Substitutions in a minibinder against a phasin domain

The starting design is a 77-residue, three-helix minibinder lying against a mostly helical stretch of a phasin domain-containing protein from Amorphus. All structures and binding changes here are computed from modelled interfaces, not measured.

Target: MTLGFDDIQKMNQQNLDHAMKSLGTASEGFQAIATELADYSKKSFEDGTAALDQVMNAPSAEKAFEAQATYMKSAYEGMVAEMTKLGELYAGMARDMQKTAQAAVKMPGA

Starting design: SEELRKFILKEFVLPMADAVVAVITLYGKKNGVDPEKVREAVDFTYDIANRIAEAIDDGDDEEVDRLFDELIDYGKR

Predicted structure:
């Protein structure tokens, strides 16, 4: 009948396990978003560097302007696509976190 | 949301126009392009960028695409 040392340790272990699962779910979602942002940043830098080189090496002012205008359109389209990808990743993370929370609430014998 | 999408796209277009103008100006200075021609290209770039921002506000994706094509076609002249 005594609340003993073993009972306290078991309660602490259960709290730690719950916290670790919540951190794992959030960490996976943030990792996916961070990976996408890193990939987009690298591609944007590479594309921007190539576009700058193309503009500065253009054989005429008309070709330089055309290259820059084409890049501006391509960069805009890339931003639209990136916002869509980030939106999908965020929605997926929110759904996965909701599933984890619902599983924790649904306990046998409740 | 639609308002957030419009805000982000508008905040992207205007700084991009400034960057384009800087590159056009640098190219013109380095290559001896007529300053009047550089000024015309800069003014046109800002005019199109402002019209693109307005089209984004209107949700008119077809007009955005047409305005970008108009900008590109200016360079082909």
């Amino acid at each position: 009948m005594t609340l003993g040392f073993d009972d306290i340790q078991k309660m602490n272990q259960q709290n730690l396990d719950h916290a670790m699962k919540s951190l794992g779910t959030a960490s996976e979602g943030f990792q996916a978003i961070a990976t996408e942002l890193a990939d987009y940043s690298k591609k944007s830098f590479e594309d921007g560097t190539a576009a700058l080189d193309q503009v500065m090496n253009a054989p005429s002012a008309e070709k330089a302007f055309e290259a820059q205008a084409t890049y501006m359109k391509s960069a805009y389209e890339g931003m639209v696509a990136e916002m869509t990808k980030l939106g999908e990743l965020y929605a997926g993370m929110a759904r996965d976190m909701q599933k984890t929370a619902q599983a924790a609430v649904k306990m046998p014998g409740a | 949301s639609e308002e957030l999408r419009k805000f982000i796209l508008k905040e992207f277009v205007l700084p991009m126009a400034d960057a384009v103008v800087a590159v056009i100006t640098l190219y013109g200075k380095k290559n001896g392009v007529d300053p009047e021609k550089v000024r015309e290209a800069v003014d046109f770039t800002y005019d199109i960028a402002n019209r693109i921002a307005e089209a984004i506000d209107d949700g008119d994706d077809e007009e955005v695409d047409r305005l970008f094509d108009e900008l590109i076609d200016y360079g082909k002249r």

Binder helix 1 runs along the target from Met83 to the loop around Ser60. Helix 3 lies alongside, covering the target's Phe65, Lys73 and Tyr76, with support from helix 2. Each candidate makes substitutions in the current lead, initially this design, and is compared with it.

Problem: What do p.Phe12Ile and p.Val20Leu do together?

Solution: Predicted binding is weaker, and the candidate is dropped. In helix 1, Phe12 lies against target Ala75, Tyr76 and Met79, and Val20 against target Gln68 and Met72. The new pose is uncertain, but losing the ring or crowding position 20 could be responsible.

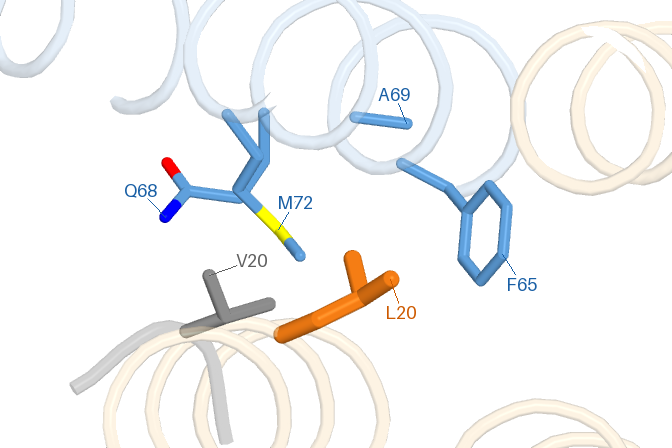
Close-up of p.Val20Leu, with the old side chain gray, the new one orange, and target Phe65, Gln68, Ala69 and Met72 blue. In every panel, a dashed line is a polar contact in that particular model; a bond that most other predictions lack is treated as absent in the text.

Problem: How does p.Tyr27Trp with p.Val64Thr fare?

Solution: Predicted affinity falls sharply, with no reliable placement, so the lead stays. Tyr27 nestles among target Val55, Met56, Ala61 and Ala64 and hydrogen-bonds to the backbone of target Ala58 and Ser60. Bulkier tryptophan lacks its hydroxyl, while threonine adds polarity where Val64 meets target Tyr76. Either might hurt.

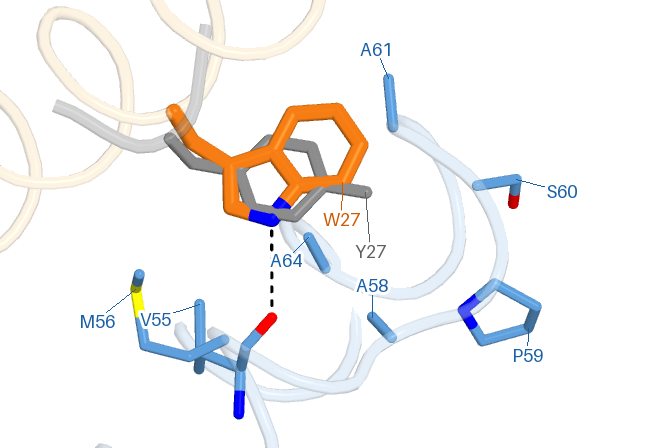
Position 27 in p.Tyr27Trp, beside target Val55, Met56 and Ala58 to Ala61.

Problem: What follows from p.Ala22Val and p.Gly75Pro?

Solution: The pair is predicted to improve binding and becomes the current lead. Gly75, late in helix 3, only grazes the target, whereas proline's ring rests against target Glu62 and Phe65. Position 22 has no lasting contact either way, so proline is the likelier contributor. Binder Leu26 and Lys76 lose their contacts with target Met56 and Glu66, respectively.

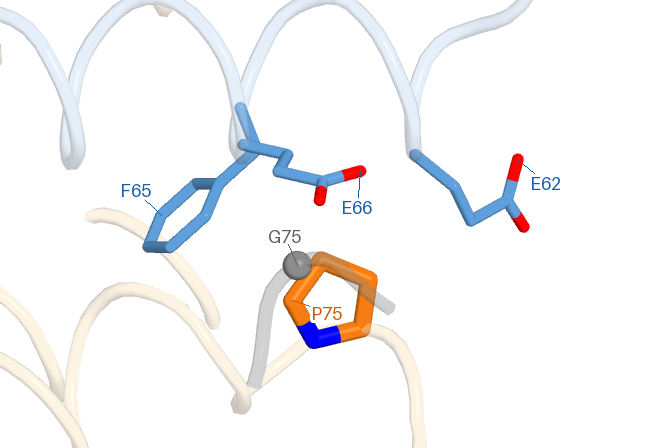
The p.Gly75Pro site with target Glu62, Phe65 and Glu66.

Problem: How do p.Val33Phe and p.Phe68Ile affect the complex?

Solution: They are predicted to destabilize it greatly and are discarded. Loop residue Val33 touches target Ala61, and Phe68 in helix 3 spans target Met72, Lys73 and Tyr76. No dependable pose emerges; phenylalanine may crowd the loop, or isoleucine may leave a gap.

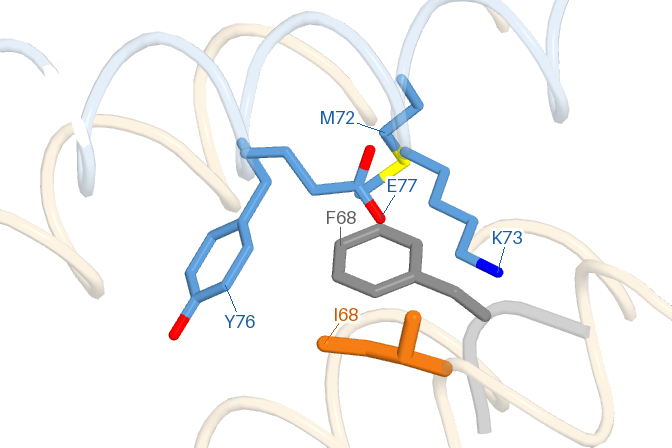
A view of p.Phe68Ile laid onto the earlier pose, with target Met72, Lys73, Tyr76 and Glu77.

Problem: What about p.Ala41Gly with p.Phe68Tyr?

Solution: This candidate is expected to be a much weaker binder and is set aside, its pose unresolved. Glycine removes the methyl that meets target Phe65 and may loosen helix 2. Tyrosine retains the ring at position 68 but could force a hydroxyl into a largely nonpolar site.

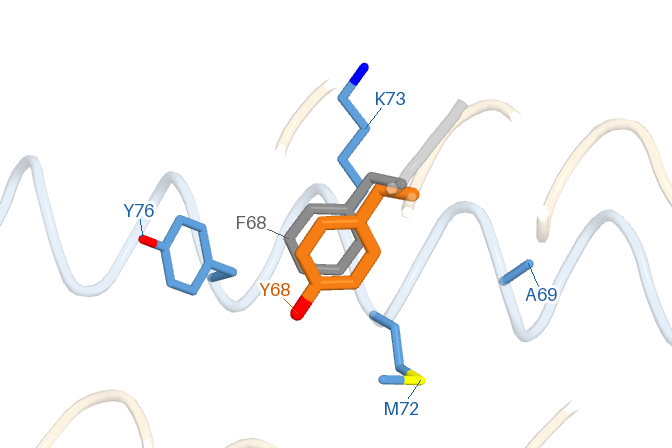
Target Ala69, Met72, Lys73 and Tyr76 around p.Phe68Tyr.

Problem: What is the effect of p.Ala19Gln and p.Asp69Leu?

Solution: Predicted affinity is essentially unchanged, and the lead stays. Ala19 skims target Gln68, and glutamine merely brushes Tyr71 as well. Leucine trades Asp69's salt bridge to target Lys73 for nonpolar contact with that lysine, suggesting this bridge is replaceable.

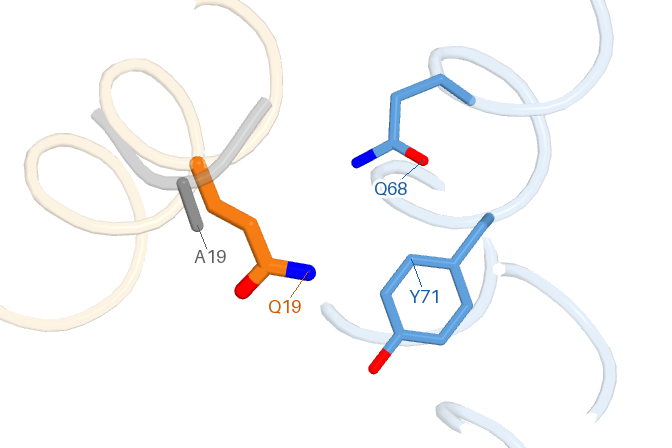
The p.Ala19Gln site with target Gln68 and Tyr71.

Problem: Where do p.Ala19Ser and p.Tyr27Asp leave the design?

Solution: Predicted binding is far weaker, and neither is kept. Although the model cannot place this candidate with confidence, position 19 is peripheral, so suspicion falls on aspartate. It is short and charged where tyrosine fills a nonpolar niche and reaches the target's loop backbone.

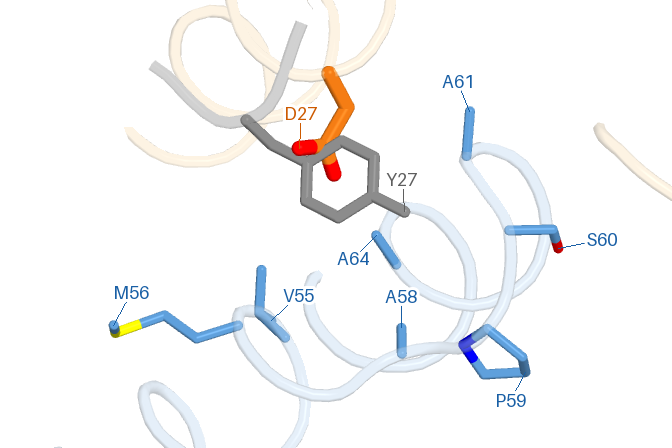
Target Val55, Met56 and Ala58 to Ala61 around p.Tyr27Asp.

Problem: How does p.Ile8Leu with p.Ala19Thr compare?

Solution: Predicted binding holds about level, leaving the lead in place. Leucine, an isomer of isoleucine, preserves the helix 1 contact with target Met83. Threonine, like alanine, hardly reaches target Gln68.

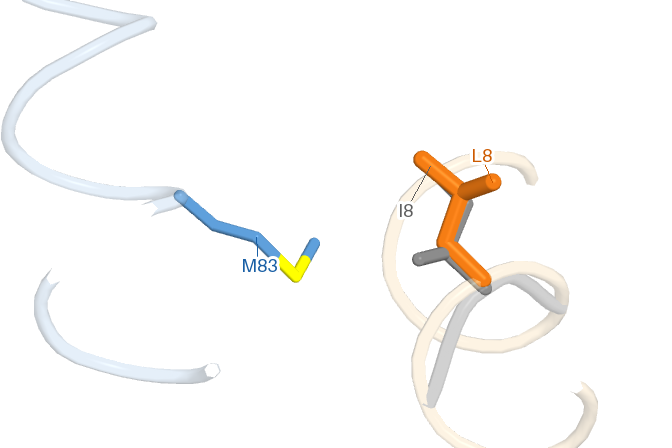
The p.Ile8Leu site beside target Met83.

Problem: What happens with p.Asp65Asn and p.Tyr74Met?

Solution: They are predicted to impair binding severely and are dropped. In helix 3, Asp65 forms a salt bridge with target Lys73, though near the like-charged Glu77, and Tyr74 leans on target Phe65. The new arrangement is uncertain, and losing either the charge or the ring could matter.

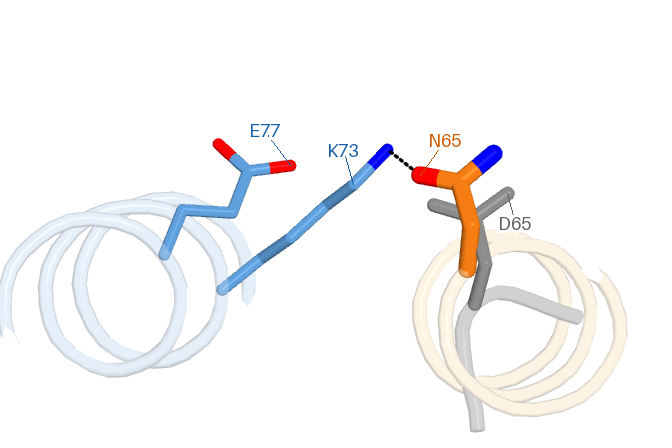
A view of p.Asp65Asn with target Lys73 and Glu77.

Problem: And p.Lys37Arg with p.Tyr74Leu?

Solution: Predicted affinity drops steeply, without a trustworthy pose, so the lead stands. Lys37 in helix 2 has no persistent target contact, and arginine conserves its charge. This points toward position 74, where leucine, like methionine, offers target Phe65 no aromatic partner.

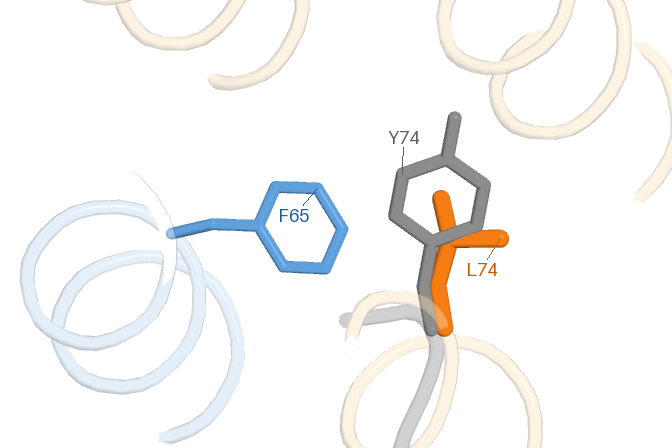
The p.Tyr74Leu site next to target Phe65.

Problem: What comes of p.Val23Tyr and p.Phe68Glu?

Solution: A far weaker binder is expected, and the pair is discarded. Val23 fits among target Leu52, Val55 and Gln68, where tyrosine may be too large. Glutamate puts charge where Phe68 covers target Met72 and Tyr76. With the pose in doubt, both explanations remain tentative.

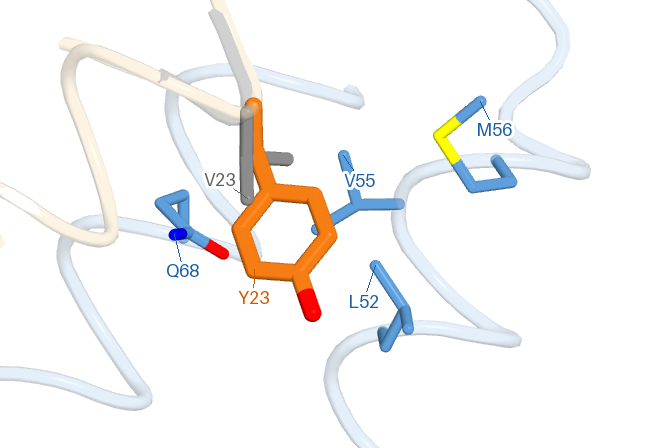
A view of p.Val23Tyr laid onto the earlier pose, with target Leu52, Val55, Met56 and Gln68.

Problem: How do p.Ala41Pro and p.Ala49Asp act in helix 2?

Solution: They are predicted to destabilize the complex strongly, leave no credible pose and are not kept. Ala41 adjoins target Phe65, and proline, like glycine, tends to disrupt the middle of a helix. Ala49 has no regular target contact, so aspartate might instead disturb the binder's fold.

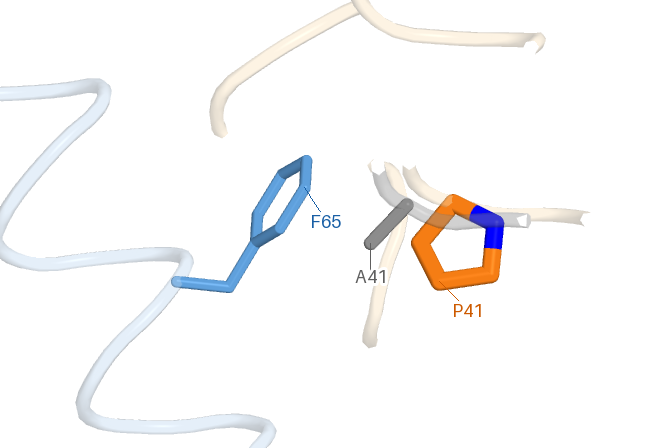
Target Phe65 beside p.Ala41Pro.

Problem: What do p.Val20Ser and p.Lys76Asn bring?

Solution: Predicted affinity rises greatly, making this the current lead. Serine retains valine's contacts with target Gln68 and Met72 and adds a hydrogen bond to Gln68. Position 76 has no sustained contact before or after, so the small polar serine probably matters more. Binder Ile24, Tyr27 and Leu71 gain contact with target Gln68, Ala58 and Met72, respectively, while Tyr27 leaves target Val55.

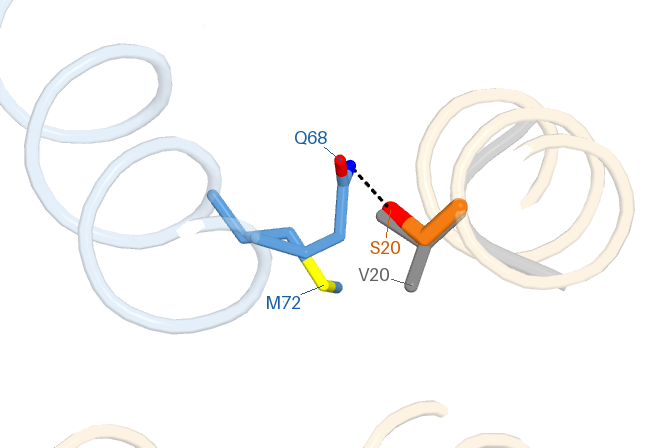
The p.Val20Ser site with target Gln68 and Met72.

Problem: What results from combining p.Pro15Gly, p.Met16Leu, p.Thr45Val and p.Asp65Glu?

Solution: Predicted binding is stronger, and all four enter the current lead. Leu16 keeps methionine's contact with target Met72 and adds Ala75. Val45 in helix 2 settles against target Phe65, which the more polar threonine only skims. Glu65 preserves the salt bridge to target Lys73 without aspartate's close approach to Glu77. Position 15 stays off the interface. No single substitution can be credited.

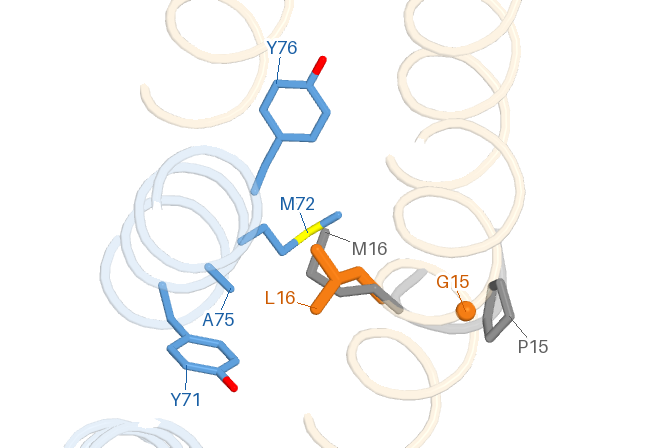
The p.Met16Leu and p.Pro15Gly sites, with target Tyr71, Met72, Ala75 and Tyr76.

Problem: What do p.Leu26Ala and p.Phe44Tyr change?

Solution: Predicted affinity stays much the same, as does the lead. Leu26, by now touching target Met56 again, gives way to an alanine that also reaches it, so length seems unimportant here. Either ring at position 44 only brushes target Phe65.

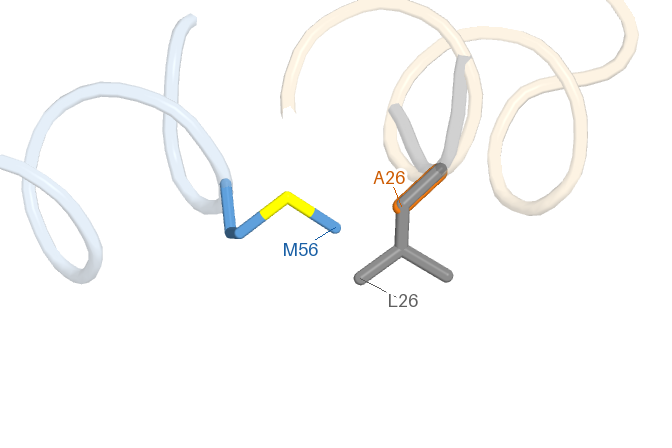
Target Met56 beside p.Leu26Ala.

Problem: How does p.Leu4Met with p.Glu62Ala fare?

Solution: No appreciable change in binding is predicted, and neither is adopted. These positions, in helices 1 and 3, make no consistent target contact before or after, which plausibly explains the tolerance.

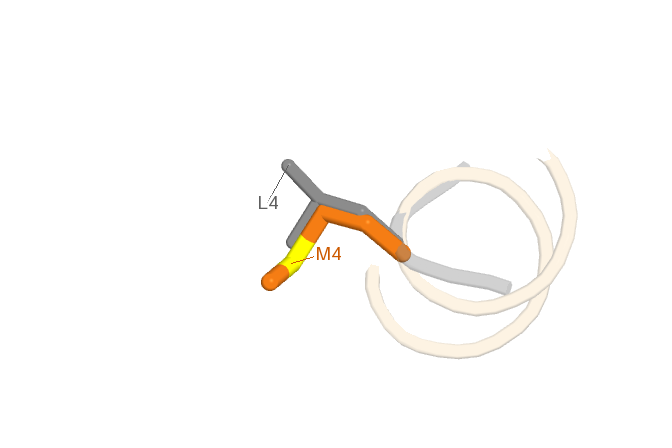
The p.Leu4Met site, with no target residue close enough to draw.

Problem: What is the outcome of p.Val22Lys, p.Leu26Ala, p.Glu40Asp and p.Glu54Ala?

Solution: Predicted binding is comparable, so the lead is retained. Alanine at position 26 again keeps the contact with target Met56. The other positions lie off the interface, where these changes of size and charge appear tolerated.

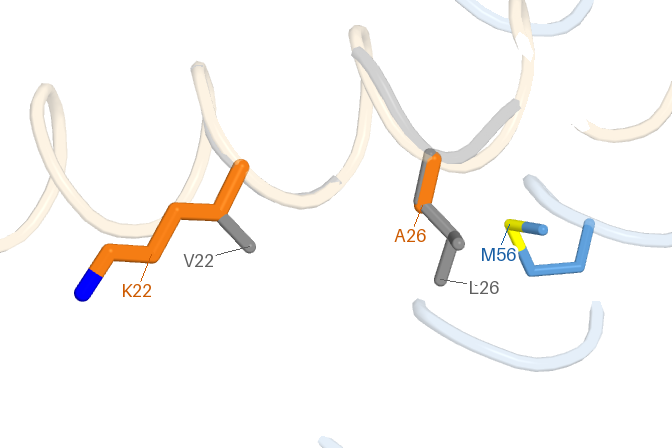
The p.Leu26Ala and p.Val22Lys sites, with target Met56.

The best design overall carries p.Pro15Gly, p.Met16Leu, p.Val20Ser, p.Ala22Val, p.Thr45Val, p.Asp65Glu, p.Gly75Pro and p.Lys76Asn. It is expected to be a much stronger binder than the start, and its interface is modelled with confidence.

Final design: SEELRKFILKEFVLGLADASVVVITLYGKKNGVDPEKVREAVDFVYDIANRIAEAIDDGDDEEVERLFDELIDYPNR

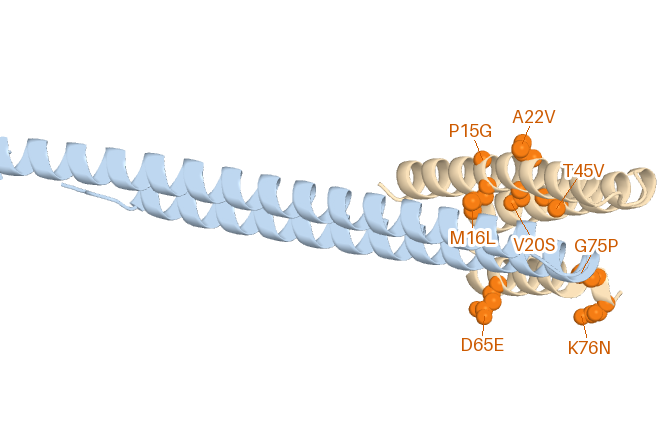
The whole final complex, with the target pale blue, the binder pale orange and side chains that differ from the start as orange spheres.

For this target, the predictions favor a broad nonpolar face with well-placed polar groups. Binder Phe12, Leu16 and Phe68 cover the patch around target Met72, Ala75 and Tyr76, with aliphatic residues at 8 and 9 reaching target Met83. Target Phe65 is surrounded by binder Ile24, Ala41, Val45, Leu71, Tyr74 and Pro75. The favored polar partners are a small hydrogen-bonding side chain at 20 for target Gln68, tyrosine at 27 for the target's loop backbone, and an acid at 65 for target Lys73.

The predictions argue against replacing the aromatics at binder positions 12, 27, 68 and 74, enlarging 20, 23 or 33, and putting helix breakers at 41, though each warning rests on combined substitutions. Binder positions 19, 26 and 69, and several away from the interface, appear to leave more freedom.